# Nanobody variants against a bacterial putative isochorismatase

The target is a putative isochorismatase from bacteria: MPETLEMPEGGFLGELTELRARFARSGMVRRIGWGERPAVVVVDLIRGFTDPACPLGGELGEVVEATGALLVAARAAGVPVFWAMVRYRPDMGDAGVWPAKIPAQRLLVEGGPWVELDERLDARPQDDRVVKKHASAFLGTDLDVRLRRLGVDTVLVAGATTSGCVRASVVDACGLGFRPIVVREAVGDRAPLVHEVSLFDLDAKYADVEDLATVVARLAGEPR

The starting nanobody, numbered sequentially along its chain: EVQLLESGGGEVQPGGSLRLSCAASGFTGRIPIQSWYRQAPGKQREWVSTIIPRFSPAYAESVKGRFTISRDNAKNTLYLQMSSLRAEDTAVYYCARIIHEFIGGVAYVYNVWGQGTLVTVKP

In silico complex, binder last:
């Protein structure tokens, strides 16, 4: 049987709690807060990551469901929705070096089944779609220009994986001057340890991690 | 069409309890988002709590640990159990729901609010 790293109930989470207190004493863990004009950026909720039948996939059904609730709230509030989706040409000529590190990335080719958005998500023709070739939704794309054109200052982030494309996109969003809000239940990873450490680190240094219900309430028109 | 009706408000002593209800009619949403808000006299409406099916509810810091949001799907009713009430909890309480429905192949997403129910906590 494969050895799995158990998420220790009080031990591992207790260590993160103590580490957060140390980081707070060092001046980290402060809140960025929301600005005035949010947008939703959904990172890589494509079948290749949400379907466990794909070698790249995981059990992300709850992430997809949470993202669906976020989208309902965003649309009710008139908040724009952006989809960032990794997709390569059939010849893989645009994939760079990443497939050397992760050969399964060669499954994410245009026209294949794995690059399609998860059909449980209410993606609409009017939504903005950005094709990316790297982990970050911003690297080599015009996502930042599109967001700035709409006056967006706050990005509500959903997607997969917490440690991979989500993390890279959040770090870039912060560096580009956006206020990143990671929607806790709407991001996920292949393993709980990697997910929790990544959320902890993102919340400490680059973004505010907020609960889905809190984000939804804020979108319903009641600013804090 | 879709109507929300709050009930259960009234006067209560500090430290007391009340249970608010919000009955809904005329709709079915696929992923209902349901919330309670309140508005004290002369103040802006503030968020109290939100529940989304299958996910943990969220609460405003001022009510956390004292209020519990819940729902009864069979009755299409939202509840707010309030305990350890304080004078600052005095307000008109509103329920709200975000509706997502398809009519003739067109998706509609909109907010529906109730008329409110008054809760008065005596000083």
């Amino acid at each position: 049987m494969p050895e799995t790293l158990e998420m220790p109930e009080g031990g591992f989470l207790g260590e993160l709690t103590e580490l957060r207190a140390r980081f707070a004493r060092s001046g980290m863990v402060r809140r960025i807060g929301w600005g005035e004009r949010p947008a939703v950026v959904v990172v890589d909720l494509i079948r290749g990551f949400t379907d466990p039948a794909c070698p790249l996939g995981g059990e992300l059904g709850e992430v997809v469901e949470a993202t669906g609730a976020l989208l309902v709230a965003a649309r009710a509030a008139g908040v724009p929705v952006f989809w960032a989706m990794v997709r390569y040409r059939p010849d893989m000529g645009d994939a760079g070096v990443w497939p050397a590190k992760i050969p399964a990335q060669r499954l994410l080719v245009e026209g294949g089944p794995w690059v399609e958005l998860d059909e449980r998500l209410d993606a609409r023709p009017q939504d903005d779609r950005v094709v990316k070739k790297h982990a970050s939704a911003f690297l080599g794309t015009d996502l930042d220009v599109r967001l700035r054109r709409l006056g967006v200052d706050t990005v509500l982030v959903a997607g997969a994986t917490t440690s991979g494309c989500v993390r890279a996109s959040v770090v870039d969003a912060c560096g580009l001057g956006f206020r990143p809000i990671v929607v806790r239940e709407a991001v996920g990873d292949r393993a709980p340890l990697v997910h929790e450490v990544s959320l902890f680190d993102l919340d400490a240094k680059y973004a505010d991690v907020e609960d889905l219900a809190t984000v939804v309430a804020r979108l319903a028109g009641e600013p804090r | 069409e879709v109507q929300l009706l709050e009930s259960g408000g009234g006067e209560v002593q500090p430290g007391g309890s009340l249970r608010l209800s919000c009955a809904a009619s005329g709709f079915t949403g696929r992923i209902p988002i349901q919330s309670w808000y309140r508005q004290a006299p002369g103040k802006q409406r503030e968020w109290v709590s939100t529940i989304i099916p299958r996910f943990s509810p969220a609460y405003a810091e001022s009510v956390k640990g004292r209020f519990t949001i819940s729902r009864d799907n069979a009755k299409n009713t939202l509840y707010l159990q309030m305990s350890s009430l304080r004078a600052e909890d005095t307000a008109v309480y509103y329920c709200a729901r975000i509706i997502h429905e398809f009519i003739g192949g067109v998706a509609y997403v909109y907010n529906v609010w109730g008329q409110g129910t008054l809760v008065t906590v005596k000083p």

All structures and binding effects described here are computed predictions, not measurements.

1. The first mutant is I52S, in the nanobody's CDR2, where I52 rests against the target's helical residues L212, A213 and V216. It is predicted to bind far worse, so the starting design remains the running best. No reliable bound structure emerges, but serine is probably too small and polar to cover this hydrophobic patch.

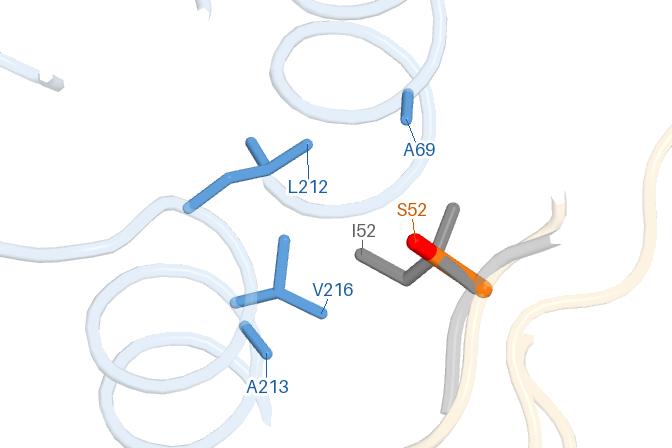
I52S overlaid on the earlier pose, with the old side chain gray, the new one orange, and target A69, L212, A213 and V216 blue. Here and below, any dashes link polar atoms that lie close in one sampled model; a bond that most other predictions lack is treated as absent in the text.

2. V109E changes a CDR3 valine that lies against target V72, R75 and A76. The calculation strongly favors it, and it becomes the running best. Glutamate keeps those contacts and adds a salt bridge to R124 in a target loop. That pairing seems to outweigh both the nearby negative charge of target D122 and the loss of binder I98's contact with target A76.

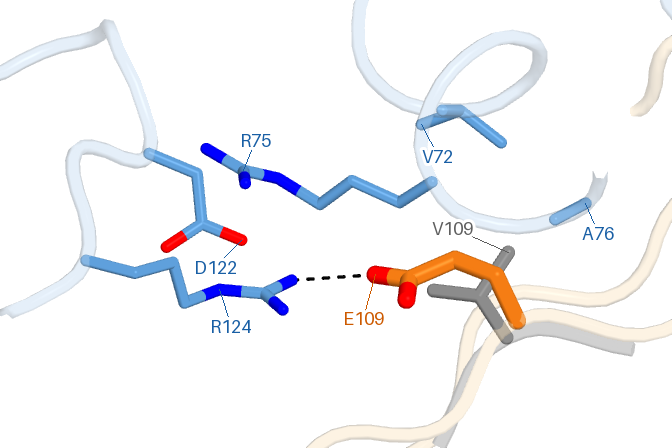
V109E among target V72, R75, A76, D122 and R124.

3. R54Y replaces the CDR2 arginine that leans on target E65 and forms a salt bridge with it. This mutant is expected to be a much weaker binder and is dropped. Its placement on the target is uncertain, but the likely problem is that neutral tyrosine cannot supply the charge pair.

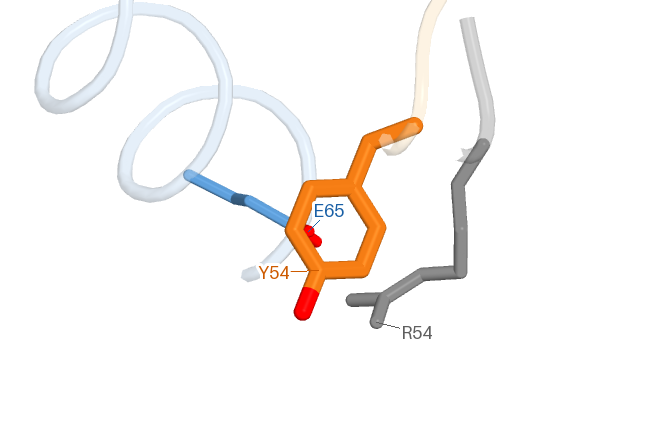
R54Y overlaid on the earlier pose beside target E65.

4. I52W puts tryptophan in place of the isoleucine that, in the running best, contacts target L212 and V216. It is heavily disfavored by the calculation, so I52 stays. There is no trustworthy pose to inspect. Hydrophobic character alone appears insufficient, and the indole may be too large for the space against the helix.

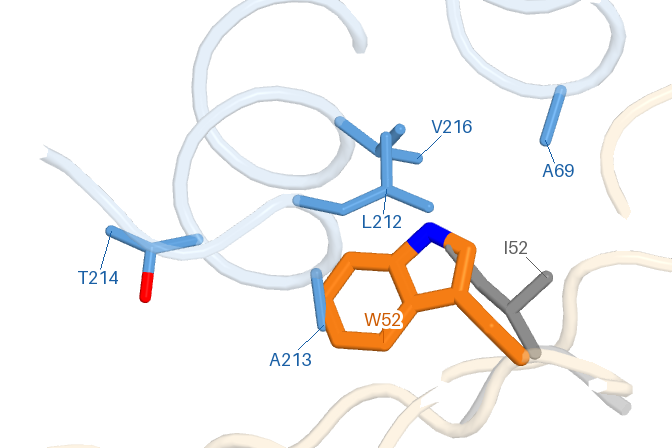
I52W overlaid on the earlier pose near target L212, A213 and V216.

5. R54K exchanges the arginine paired with target E65 for lysine. Predicted binding is about the same, and the running best keeps R54. Lysine preserves both the packing and the salt bridge, although binder I31 loses touch with target A69. Set beside the tyrosine result, this suggests that a positive charge reaching E65 matters more than arginine's particular shape.

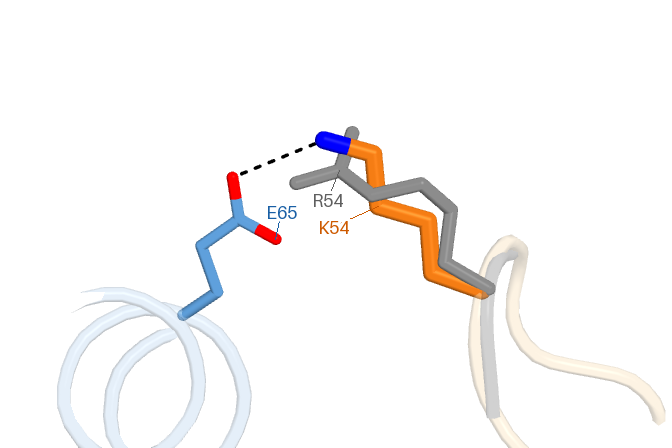
R54K beside target E65.

6. E109W replaces the glutamate that bridges to target R124, sits near D122 and touches V72, R75 and A76. The mutant is predicted to bind far worse and is set aside. Tryptophan still meets V72 and A76, but the salt bridge and R75 contact disappear, as do the contacts of binder I31 and W47 with target A69 and E222, respectively. Extra nonpolar surface apparently cannot make up for the charge pair.

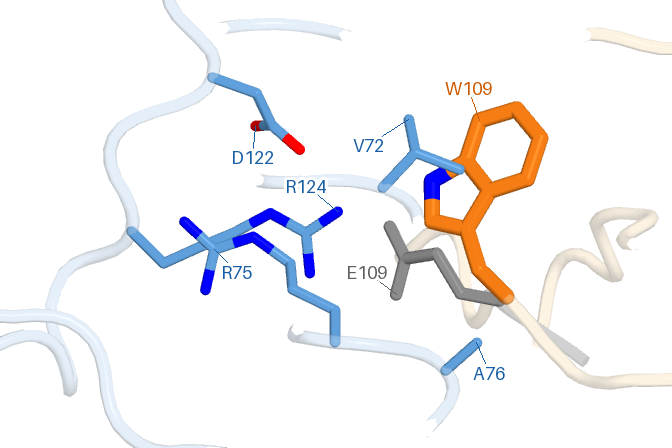
E109W among target V72, R75, A76, D122 and R124.

7. N111Q lengthens a CDR3 side chain that has no consistent contact with the target. It is favored by the calculation and joins V109E in the running best. Glutamine only grazes target A220, while binder W47 loses contact with target E222. The longer reach may help, but the contacts do not really explain the gain.

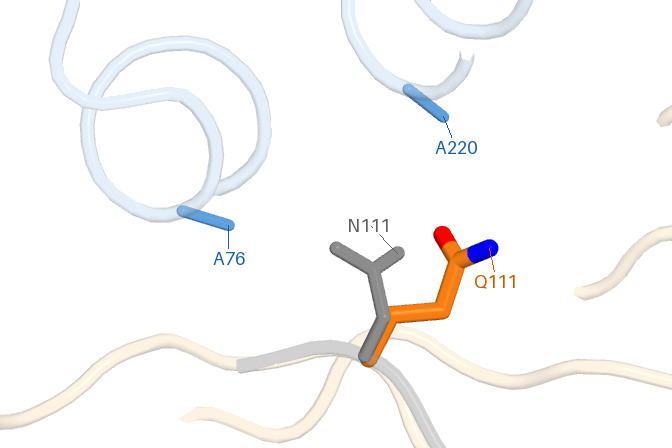
N111Q with target A76 and A220.

8. R54A cuts the binder's salt-bridge partner for target E65 down to a methyl group. A much weaker binder is expected, so arginine is retained. The calculation finds no dependable binding arrangement, plausibly because alanine has neither the charge nor the reach that arginine and lysine share.

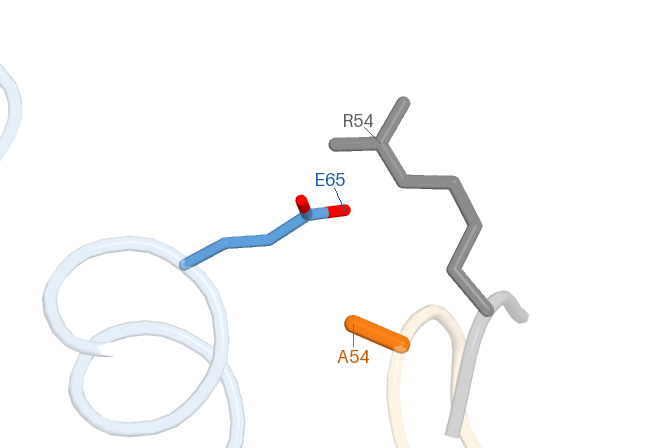
R54A overlaid on the earlier pose beside target E65.

9. E109R reverses the charge of the CDR3 residue that pairs with target R124 and lies close to target D122. The calculation strongly disfavors it, and E109 stays. Arginine could in principle pair with D122, but no convincing complex is obtained. It would also face the target's R75 and R124, so attraction has probably turned into repulsion.

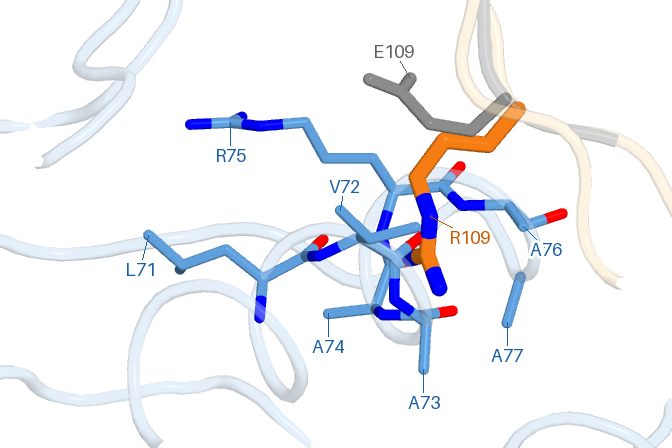
E109R overlaid on the earlier pose near target V72, R75 and A76.

10. Y110W enlarges a CDR3 aromatic residue that just brushes target A76. It is predicted to bind worse and is not kept. Tryptophan makes the same marginal contact, and binder Q111 gains a hydrogen bond to the backbone of target A220. These contacts leave the decline unexplained.

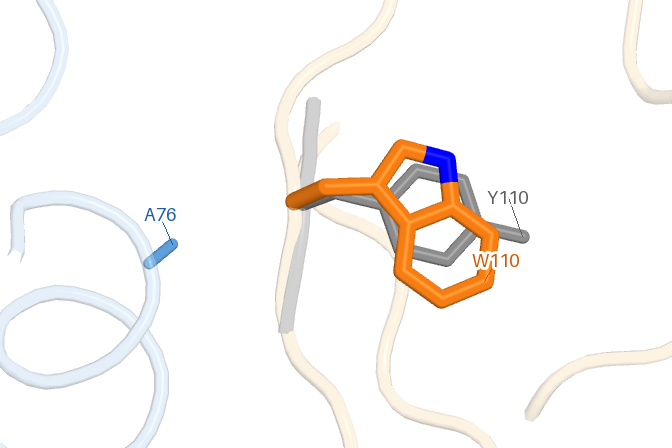
Y110W beside target A76.

11. R54L places a branched aliphatic side chain where the binder's arginine packs and pairs with target E65. Predicted binding is far worse, leaving the running best unchanged. The mutant cannot be placed reliably on the target. With leucine, alanine and tyrosine all strongly disfavored and lysine tolerated, a need for positive charge is the simplest reading.

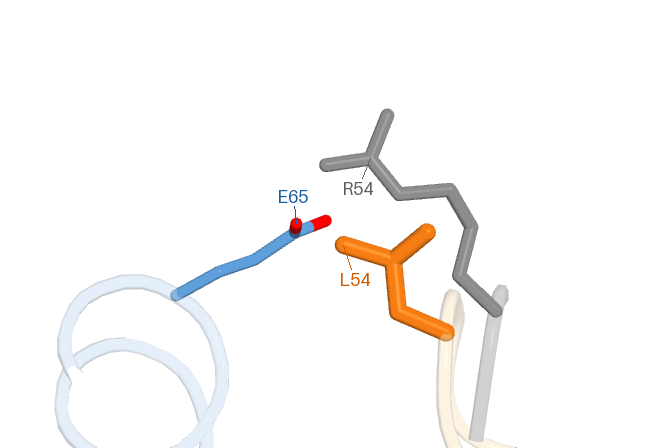
R54L overlaid on the earlier pose beside target E65.

12. A58Y puts a large ring at a CDR2 position where alanine sits against target A213 and T214. The calculation disfavors it, so A58 remains. Tyrosine keeps A213, gives up T214, and both touches and hydrogen-bonds to target E185. Binder P32, Y37 and W47 gain contacts, but binder I52 loses target V216 and binder F55 loses target L212. The ring may shift the nanobody enough to loosen CDR2's hydrophobic packing, at a cost the new contacts do not repay.

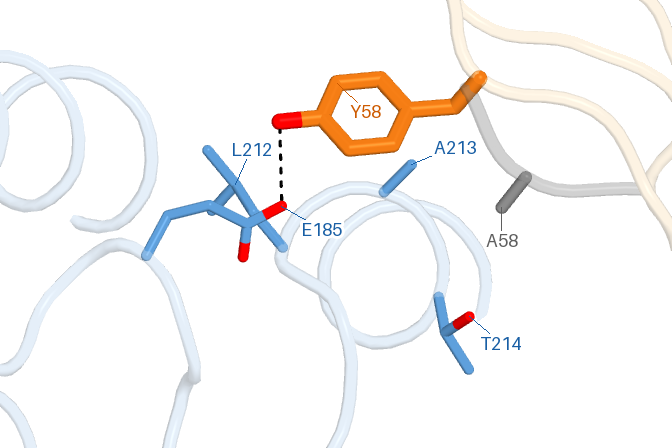
A58Y among target E185, L212, A213 and T214.

13. A107K changes a CDR3 alanine that only skims target R124. The mutant is expected to be a stronger binder and becomes the running best. Lysine forms a salt bridge with target D122 and lies along R124, to which its backbone makes a hydrogen bond. Binder I98 picks up target V72 and A76, while binder E109 lets go of V72. The gain plausibly comes from giving both D122 and R124 an oppositely charged partner, despite lysine's closeness to the positive R124.

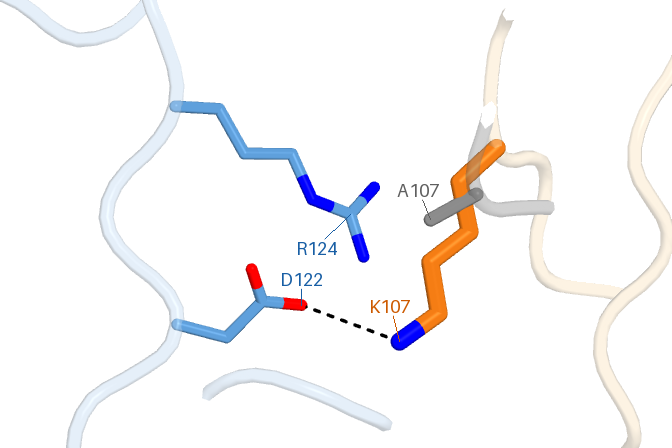
A107K beside target D122 and R124.

14. P32M replaces a CDR1 proline that makes no persistent target contact. It is predicted to bind worse, and proline is kept. Methionine finds no steady contact either. Binder K107 and E109 gain some packing, but binder A58 loses target T214 and binder I98 loses target V72 and A76. The effect looks indirect, perhaps because proline's rigidity helps set the shape of the loop.

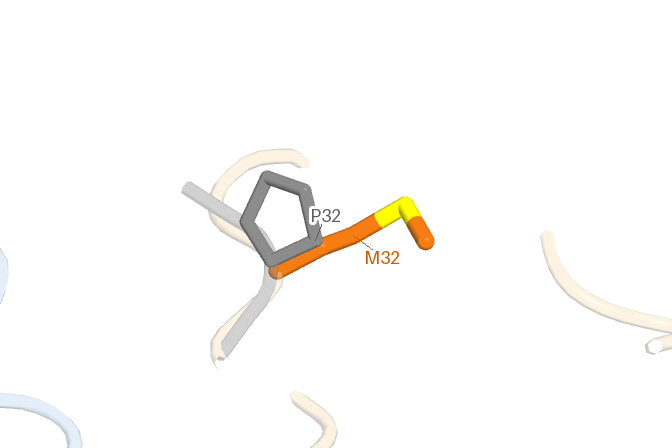
P32M, with no target residue close enough to be drawn.

15. F55Y adds a hydroxyl to the CDR2 ring that nestles among target E65, A66, E185 and L212. This mutation is disfavored by the calculation and is not carried forward. Tyrosine hydrogen-bonds to the backbone of A66 and keeps the other contacts except that with E65. The new bond may not cover the lost packing and the cost of stripping water from the hydroxyl.

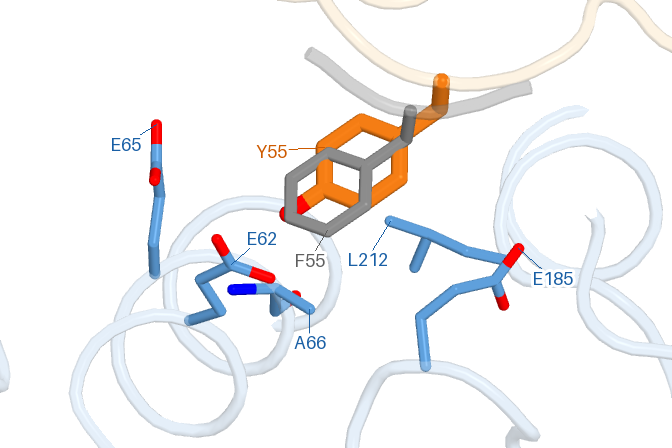
F55Y among target E62, E65, A66, E185 and L212.

16. I52F puts a phenyl ring where the binder's isoleucine meets target L212, A213 and V216. The mutant is expected to be a far weaker binder, so I52 stays. No well-defined complex is predicted. Together with the serine and tryptophan results, this suggests a close-fitting site that suits a medium-sized aliphatic side chain.

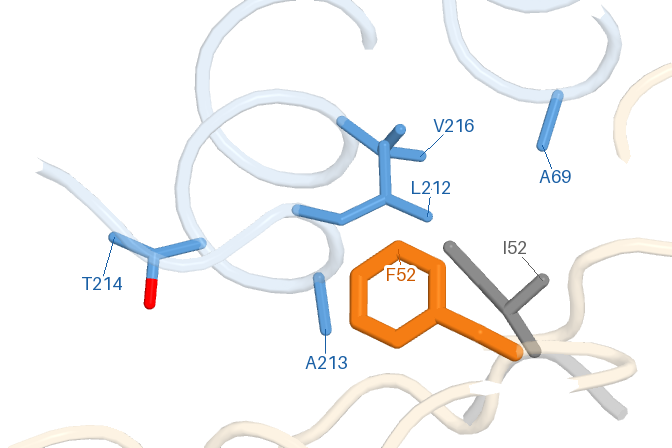
I52F overlaid on the earlier pose near target L212, A213 and V216.

The best design overall is A107K/V109E/N111Q. It is predicted to bind far better than the start, and its interface is modelled with confidence. Its sequence is: EVQLLESGGGEVQPGGSLRLSCAASGFTGRIPIQSWYRQAPGKQREWVSTIIPRFSPAYAESVKGRFTISRDNAKNTLYLQMSSLRAEDTAVYYCARIIHEFIGGVKYEYQVWGQGTLVTVKP

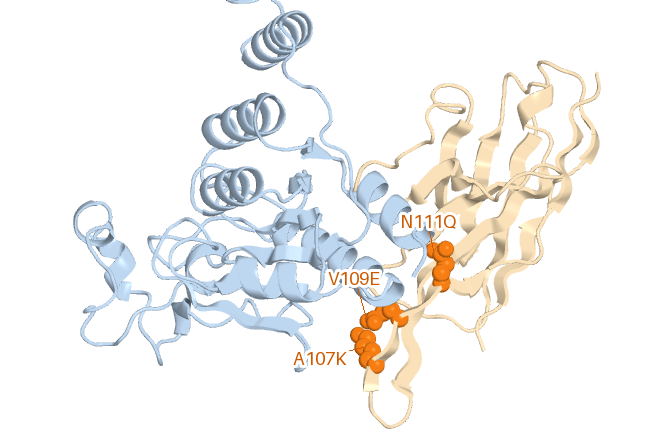
The whole final complex, with the target pale blue, the binder pale orange and the side chains that differ from the start as orange spheres.

On this target, the predictions favor closely fitted hydrophobic side chains over the helices, with matched charges alongside. Binder I52, F55 and A58 cover the target's L212 to V216 stretch, W47 meets target A217, and I33 and I98 cover target V72 and A73. Among the residues compared, the calculation prefers isoleucine at 52, phenylalanine at 55 and the small alanine at 58. The roles of I33, W47 and I98 rest on modelled contacts alone.

The preferred charges are arginine or lysine at binder position 54 for target E65, lysine at 107 for target D122, and glutamate at 109 for target R124. The predictions also favor binder P32, Y110 and Q111, for less clear reasons. They argue against removing the charge at 54, removing or reversing it at 109, putting a small polar or an aromatic residue at 52, and trading existing packing for a new hydrogen bond at 55 or 58.